# Substitutions in a nanobody against a PepSY-like domain protein

The target is a beta-lactamase-inhibitor-like PepSY-like domain-containing protein from Bacteroidota.

Target sequence: MFTLLSAAVFANSPSAVNEKVLKAFKETFTAAEQVKWNEGDNSYSVRFIQDDIRYIVYYDKDGVITSSMRFYEPAKLPMNILKAISQRYADKTAFGVTEITAGDEVAYFVRMQDAKYYYTIKFNAFAEGFRYEKLKKQQ

Starting nanobody, numbered sequentially rather than by an antibody scheme: QVQLVESGGGLVQAGGSLRLSCAASGFTISIISMYWYRQAPGKEREWVAAIDGFDDSTEYADSVKGRFTISRDNAKNTVYLQMNSLKPEDTAVYYCYVRVFGLYWGQGTQVTVSA

Predicted structure:
Amino acid sequence: MFTLLSAAVFANSPSAVNEKVLKAFKETFTAAEQVKWNEGDNSYSVRFIQDDIRYIVYYDKDGVITSSMRFYEPAKLPMNILKAISQRYADKTAFGVTEITAGDEVAYFVRMQDAKYYYTIKFNAFAEGFRYEKLKKQQ
Amino acid sequence: QVQLVESGGGLVQAGGSLRLSCAASGFTISIISMYWYRQAPGKEREWVAAIDGFDDSTEYADSVKGRFTISRDNAKNTVYLQMNSLKPEDTAVYYCYVRVFGLYWGQGTQVTVSA
Repeated sequence: MFTLLSAAVFANSPSAVNEKVLKAFKETFTAAEQVKWNEGDNSYSVRFIQDDIRYIVYYDKDGVITSSMRFYEPAKLPMNILKAISQRYADKTAFGVTEITAGDEVAYFVRMQDAKYYYTIKFNAFAEGFRYEKLKKQQ
Repeated sequence: QVQLVESGGGLVQAGGSLRLSCAASGFTISIISMYWYRQAPGKEREWVAAIDGFDDSTEYADSVKGRFTISRDNAKNTVYLQMNSLKPEDTAVYYCYVRVFGLYWGQGTQVTVSA
């Protein structure tokens, strides 16, 4: 009987993560579920789910958030972006959001569709948007 | 800086198999959703397969279900597409795709399936 070789999982346990980073995480994300850590060069990343939002957060070794990604349904978009969608993209249906924050900048990649195509529209914090991608649906 | 490099394409007869690789750099794939797309001559780029970054669940386009398998090797920071029972209609350039600090595509690898 051959022993199955399990793939090595590089998930860090909470006890292996820098104390400053773990404290910062627990103080900010008090209801996080399905937490998985990954250690990089002088940085840590963590993925988790909180309040139906999927997160990936990047910390430096001192517990400061350097960037983040949030994945959620369009209903959770800022009101100015929702208004812009209803005014400029009324002929499409939004179904997914990737929000990226790095430093003081934020970008919202909103996935939309019509009968023939999937679209990605990139919005900034001021709801200025442009078409980023257009991909034909599989029939 | 994020980079995706596909390899493993080539010429294969119908019924054959190929394994594509997507080597990622500039980020760690272990917690990121990864995607395969393809583009046949004269057609738009279409989705093929995905592996979820949170639970490793996989999804496939109907045209490839049961024949293709997406997987990852986190130690090598590489995503694979195992393609079995290949058909001439699978002929396309295959692309790796990720959404991480932007939207990134690889350069693509050609797969040609002869009758």

The structures and binding effects described here all come from prediction, not measurement.

## 1. Asp52 to Glu

The starting nanobody is the first reference, the design to beat. Its Asp52, in CDR2, forms a salt bridge with target Arg54. Consider Asp52 to Glu, which is predicted to worsen binding.

The variant cannot be placed reliably on the target. Since the charge is unchanged, the extra length may be at fault. Asp52 stays.

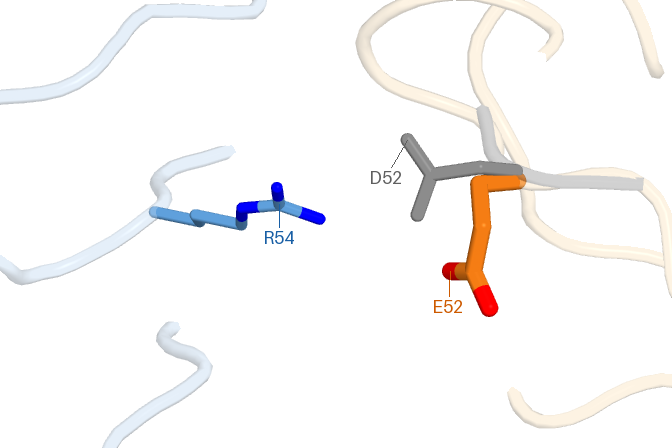
Asp52 to Glu, overlaid on the reference pose, with the old side chain gray, the new one orange and target Arg54 blue. Here and below, any dashes link polar atoms that lie close in one sampled model; the text goes by what most predictions agree on, which may be fewer bonds.

## 2. Phe101 to Ile and Gly102 to Pro

In the binder's CDR3, Phe101 rests against target Tyr58 and Ser67, while Gly102 grazes target Ile100 and Phe109. With Ile and Pro in their places, the computed verdict is detrimental.

No dependable pose emerges. Proline may restrict the loop's backbone, but the two effects cannot be separated. Both substitutions are dropped.

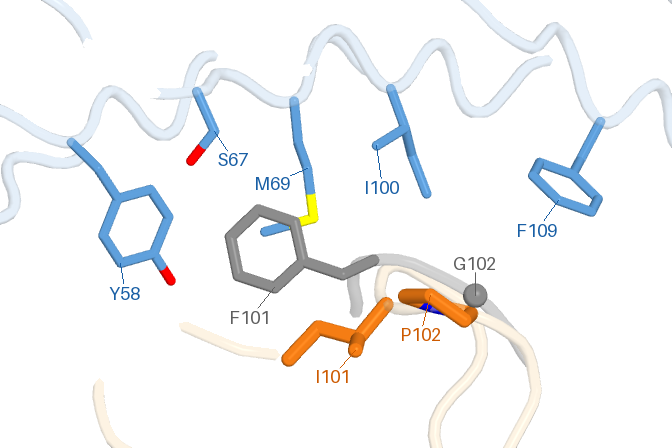
Phe101 to Ile and Gly102 to Pro, overlaid on the reference pose beside target Tyr58, Ser67, Ile100 and Phe109.

## 3. Ile31 to Arg and Gly53 to Ala

This step changes CDR1's Ile31, which touches target Lys36 and Arg47, and CDR2's Gly53, which just reaches the same arginine. The predicted hold on the target is looser.

The binding geometry is uncertain. Arg31 might be repelled by the two positive target residues, though Ala53 could also be responsible. Neither is kept.

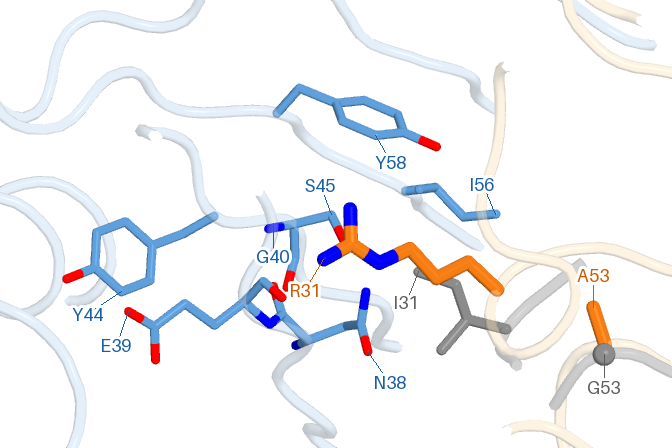
Ile31 to Arg and Gly53 to Ala, overlaid on the reference pose with target Asn38, Ser45, Ile56 and Tyr58.

## 4. Phe101 to Leu

Binder Phe101, lying against target Tyr58 and Ser67, now changes alone. Leu at this position is predicted to benefit binding.

Leu101 keeps both partners and adds target Met69, suggesting that a smaller, more flexible hydrophobic side chain fits better. Binder Arg99 gains a hydrogen bond to target Thr98, while binder Leu103 leaves target Glu133. This variant becomes the reference.

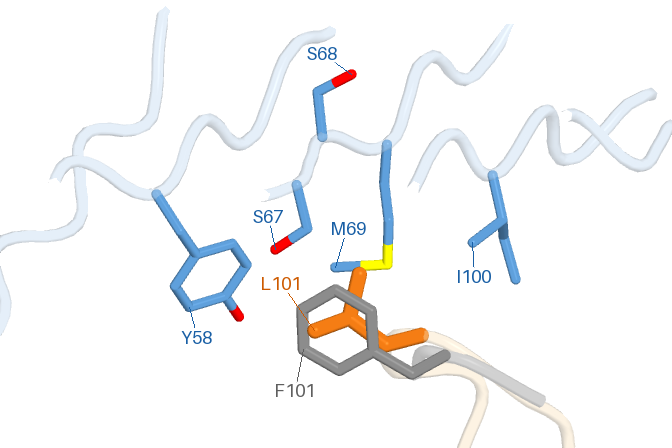
Phe101 to Leu, with target Tyr58, Ser67 and Met69.

## 5. Ile31 to Phe

Binder Ile31 contacts target Lys36 and Arg47. Consider Phe in its place, which is expected to improve binding.

The pose shifts, and the ring additionally meets target Trp37, Asn38, Ser45, Val46 and Ile56. A broad, flat side chain probably covers these strands more fully. Binder Glu44 gains a salt bridge to target Lys136, although some other contacts lapse. Phe31 is carried forward.

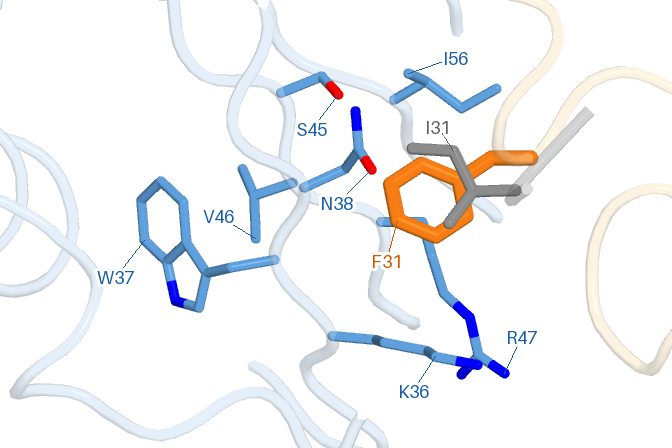
Ile31 to Phe, with target Lys36, Trp37, Asn38, Ser45, Val46, Arg47 and Ile56.

## 6. Phe54 to Trp and Val100 to Trp

CDR2's Phe54 makes a backbone hydrogen bond to target Arg47 and lies against target Arg47, Arg54 and Ile56. CDR3's Val100 touches target Phe71. For the double tryptophan variant, the predicted verdict is beneficial.

The pose moves again. Trp54 keeps the backbone bond and both arginines, exchanging target Ile56 for Phe48 and Ile49. Trp100 settles on target Tyr58, Ser67 and Met69, and binder Thr28 and Ser30 also reach that tyrosine. The larger rings plausibly bury enough surface to offset lost framework contacts. Both join the reference, their separate contributions unknown.

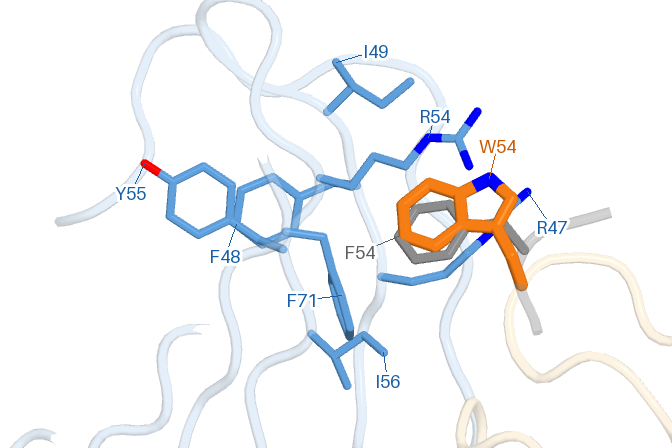
Phe54 to Trp, with target Arg47, Phe48, Ile49 and Arg54.

## 7. Trp54 to Met

Met replaces binder Trp54, which spans target Arg47, Phe48, Ile49 and Arg54. The modelled hold becomes far looser.

Met54 retains target Arg47, including the backbone bond, but trades the other partners for target Ile56 and Phe71. A thin chain seems unable to replace a wide ring against arginines and hydrophobic residues. Trp54 stays.

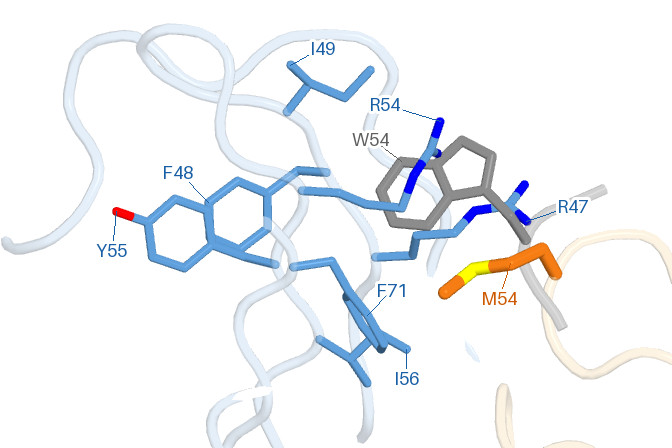
Trp54 to Met, with target Arg47, Phe48, Ile49, Arg54, Ile56 and Phe71.

## 8. Arg99 to Tyr and Leu103 to Gly

In CDR3, Arg99 only brushes target Glu133, and Leu103 leans on target Tyr132. Applied together, Tyr99 and Gly103 are predicted to be detrimental to binding.

Tyr99 meets target Arg111, but Gly103 gives up target Tyr132 and merely skims Glu133. Binder Thr28 and Ser30 also lose their contacts with target Tyr58. Glycine may loosen the loop, though the tyrosine could share the blame. The reference stands.

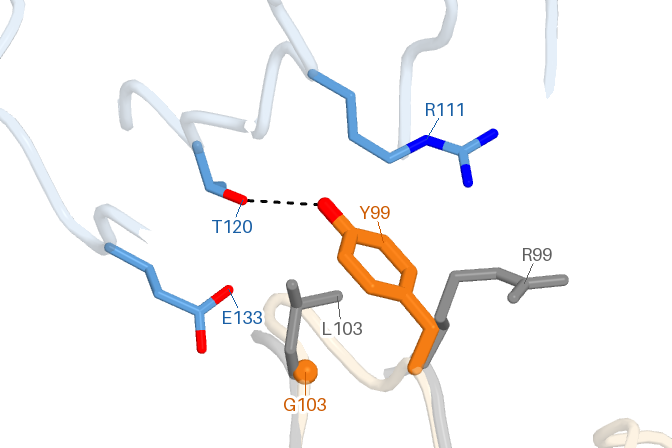
Arg99 to Tyr and Leu103 to Gly, with the old binder overlaid on the new pose near target Arg111, Thr120 and Glu133.

## 9. Ser30 to Leu and Tyr97 to Ser

CDR1's Ser30 hydrogen-bonds to target Asn38 and has a backbone bond to target Tyr58. CDR3's Tyr97 hydrogen-bonds to target Glu133. The computed verdict on Leu30 with Ser97 is strongly detrimental.

Leu30 still touches Asn38 but makes neither bond, and Ser97 has no lasting target contact. Losing polar anchors in two loops probably outweighs the new bonds from binder Tyr37 and Leu103. Both substitutions are discarded.

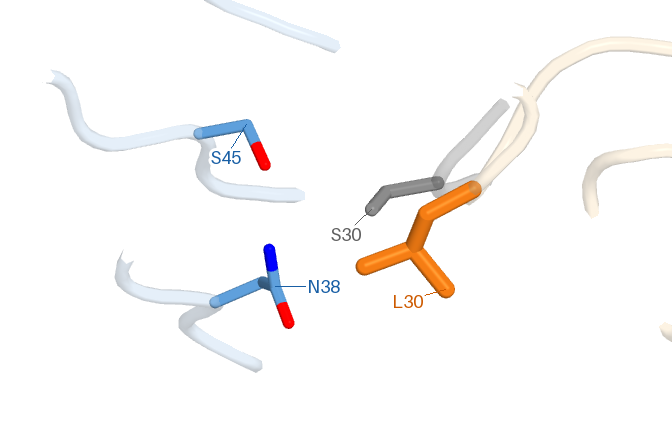
Ser30 to Leu, with target Asn38 and Ser45.

## 10. Ile32 to Lys

CDR1's Ile32 sits against target Tyr58. Consider Lys here, which is predicted to improve binding.

Lys32 hydrogen-bonds to the tyrosine, whose hydroxyl can accept a bond from an amino group. This likely more than repays the packing lost between binder Ser30 and target Asn38. Lys32 enters the reference.

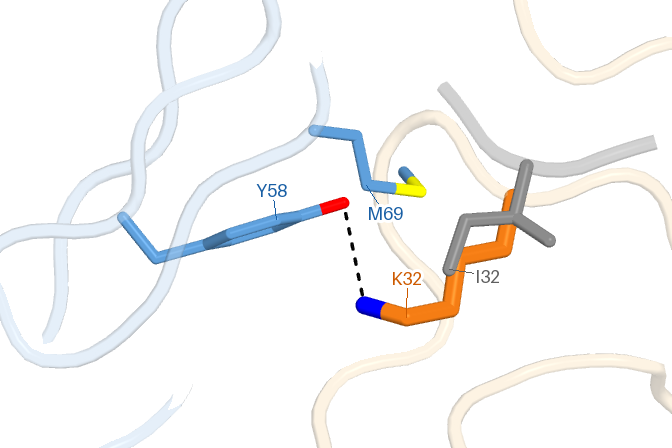
Ile32 to Lys, with target Tyr58 and Met69.

## 11. Phe31 to Leu

Leu replaces binder Phe31, whose ring covers target Lys36 through Asn38, Ser45 through Arg47, and Ile56. The expected effect is a looser hold.

Leu31 no longer reaches target Lys36 or Trp37, and binder Ser30 loses its hydrogen bond to target Asn38. A new salt bridge from binder Arg99 to target Glu133 apparently cannot make up for the reduced coverage. Phe31 stays.

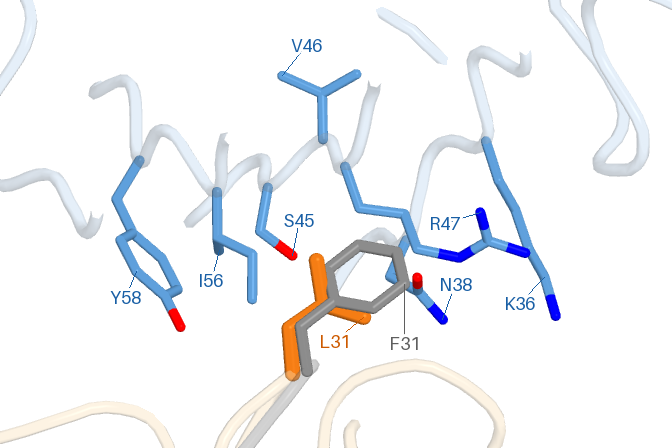
Phe31 to Leu, with target Lys36, Asn38, Ser45, Arg47 and Ile56.

## 12. Phe31 to Val

The same binder ring, lying across the target strands that carry Asn38 and Arg47, now gives way to Val. This substitution is predicted to be highly detrimental.

There is no trustworthy pose from which to read contacts. Valine, shorter than leucine and branched next to the backbone, presumably covers even less of the patch. The reference is unchanged.

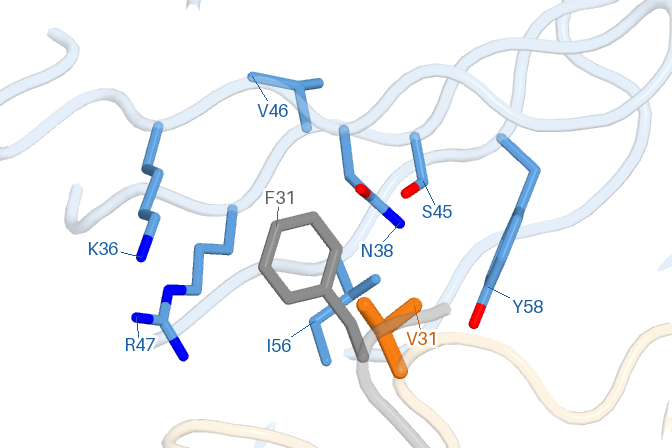
Phe31 to Val, with target Lys36, Asn38, Ser45, Arg47 and Ile56.

## 13. Phe31 to Gln

The patch under binder Phe31 includes the target's polar Asn38 and Ser45. For the Gln31 variant, the predicted verdict is detrimental.

Gln31 hydrogen-bonds to Ser45 but packs against only target Arg47 and Ile56. Although binder Arg99 again pairs with target Glu133, these polar gains seem worth less than the ring's broad contact. Phe31 is retained.

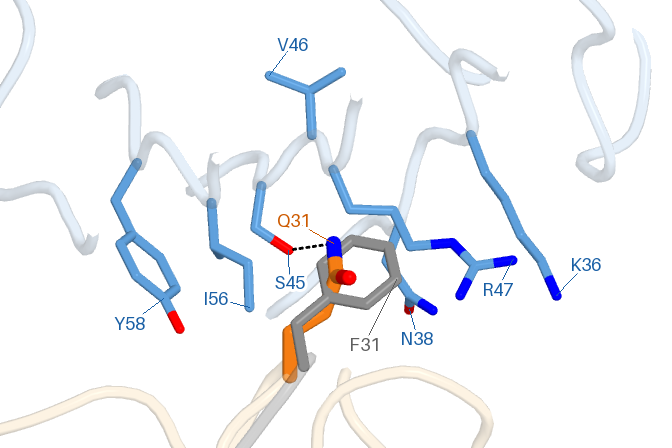
Phe31 to Gln, with target Asn38, Ser45, Arg47 and Ile56.

## 14. Leu103 to Lys

Lys replaces binder Leu103, which rests on target Tyr132 and shares a backbone hydrogen bond with it. The modelled hold is neither clearly tighter nor looser.

Lys103 also lies along Tyr132 and bonds to its backbone, so its hydrocarbon stem may stand in for leucine. Target Glu133 gains a salt bridge with binder Arg99 but loses its bond to binder Tyr97. Leu103 stays.

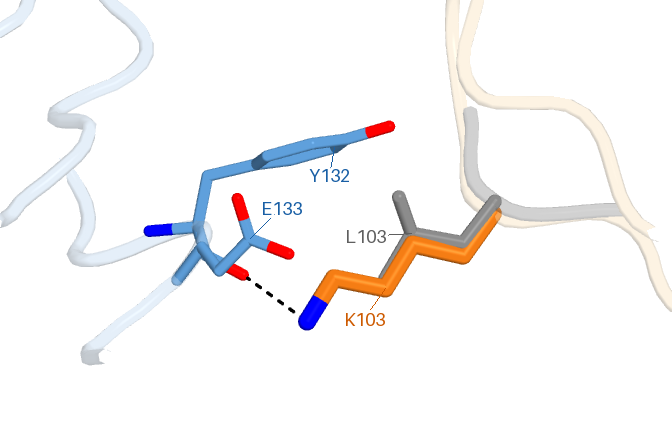
Leu103 to Lys, with target Tyr132 and Glu133.

## 15. Leu103 to Val

Binder Leu103 again starts against target Tyr132. Consider shortening it to Val, which is predicted to leave binding about the same.

Val103 preserves the packing and the backbone bond, and the bridge from binder Arg99 to target Glu133 appears again. The position seems tolerant as long as a side chain reaches Tyr132. The reference keeps Leu103.

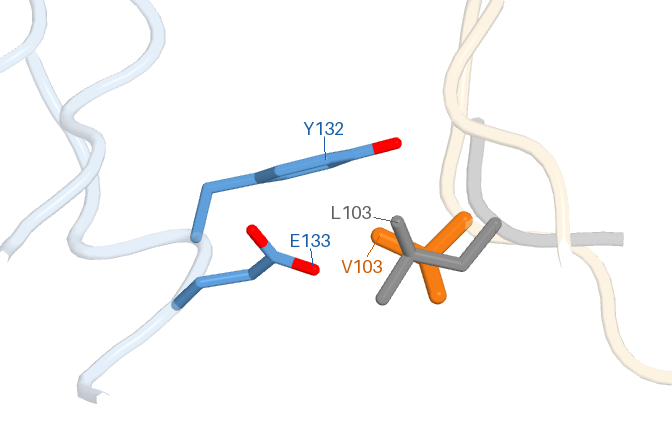
Leu103 to Val, with target Tyr132 and Glu133.

## 16. Gly102 to Tyr

Binder Gly102 contributes a backbone hydrogen bond to target Tyr132. With Tyr in its place, the computed verdict is beneficial.

Tyr102 keeps that bond and adds one to target Glu105, which binder Leu101 now touches too. Binder Arg99 engages target Tyr132 and Glu133. Tyrosine probably helps by reaching a new partner while retaining the backbone NH that proline, tried in step 2, lacks. Tyr102 is carried forward.

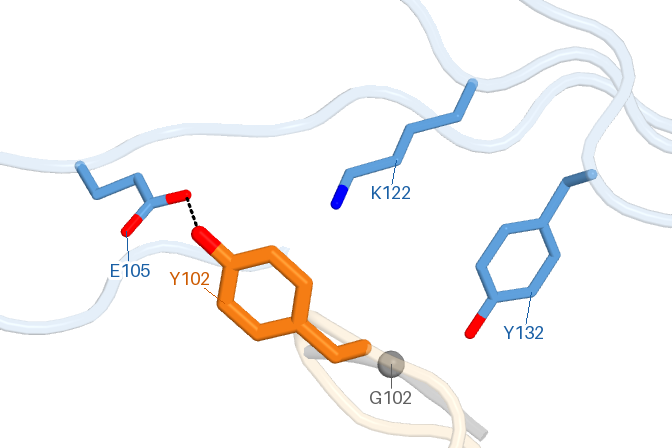
Gly102 to Tyr, with target Glu105, Lys122 and Tyr132.

## 17. Tyr97 to Arg and Arg99 to Phe

Target Glu133 takes a hydrogen bond from binder Tyr97 and a salt bridge from binder Arg99, which also touches target Tyr132. The change to Arg97 and Phe99 gives a tighter predicted hold.

Arg97 takes over the salt bridge, and Phe99 nestles among target Thr98, Ile100, Phe109 and Tyr132. Binder Tyr37 also bonds to Glu133. The pair appears to satisfy the charge while covering a largely hydrophobic patch, so neither earns the credit alone. Both enter the reference.

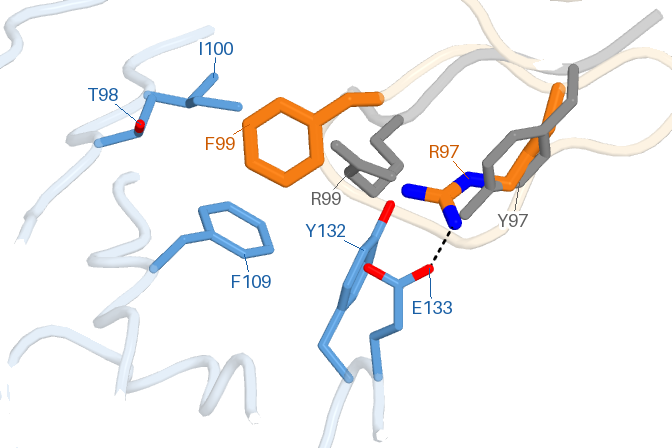
Tyr97 to Arg and Arg99 to Phe, with target Thr98, Ile100, Phe109, Tyr132 and Glu133.

## 18. Lys32 to His and Phe99 to Gln

Binder Lys32 touches and hydrogen-bonds to target Tyr58, while binder Phe99 covers the patch around target Ile100 and Phe109. Together, His32 and Gln99 are predicted to be severely detrimental.

In a shifted pose, His32 keeps a bond to Tyr58 and meets target Ile56 and Met69, but Gln99 leaves the patch for target Phe71. Binder Thr28, Ser30 and Tyr37 lose contacts too. Removing the phenyl ring is a plausible cause, though it is not tested alone. Neither substitution is kept.

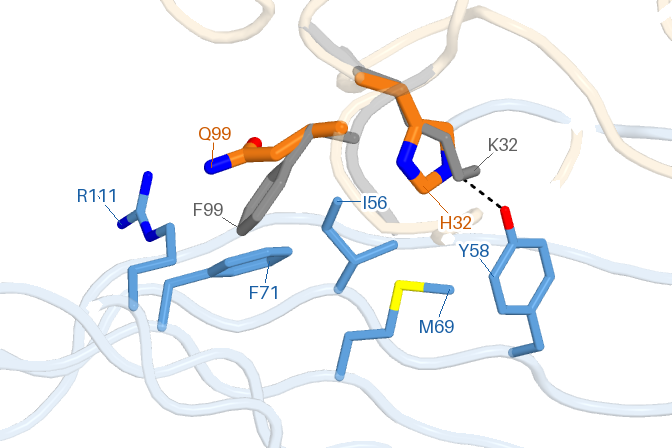
Lys32 to His and Phe99 to Gln, with the old binder overlaid on the new pose near target Ile56, Tyr58, Met69 and Phe71.

## The resulting design and what the target favors

The best design is the reference from step 17, predicted to bind far better than the start and with a confidently modelled interface. Its new residues are Phe31, Lys32, Trp54, Arg97, Phe99, Trp100, Leu101 and Tyr102.

Final sequence: QVQLVESGGGLVQAGGSLRLSCAASGFTISFKSMYWYRQAPGKEREWVAAIDGWDDSTEYADSVKGRFTISRDNAKNTVYLQMNSLKPEDTAVYYCRVFWLYLYWGQGTQVTVSA

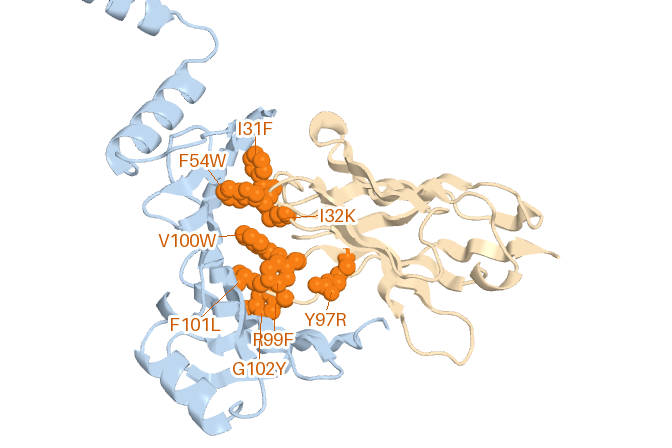
The final complex, with the target pale blue, the binder pale orange and side chains that differ from the start as orange spheres.

The predictions favor broad aromatic side chains against the target's strands. The clearest cases are binder Phe31, over target Asn38, Ser45 and Arg47, and binder Trp54, over target Arg47, Phe48, Ile49 and Arg54. In CDR3, Phe99 and Trp100 cover the surface around target Met69, Ile100 and Phe109, although each arrives with a second substitution. Larger is not always better, since Leu is preferred to Phe at binder position 101.

Around these rings, the predictions favor matched polar partners: binder Ser30 with target Asn38, Lys32 with target Tyr58, Arg97 with target Glu133, and Tyr102 with target Glu105. The support for Ser30 and Arg97 comes only from paired changes. Binder position 103 accepts Leu, Val or Lys against target Tyr132.

On the binder, the predictions argue against Leu, Gln and especially Val at 31, Met at 54, and Glu at 52. Paired changes suggest further caution about Pro at 102, Gly at 103, Gln at 99, and giving up the polar contacts at 30 and 97.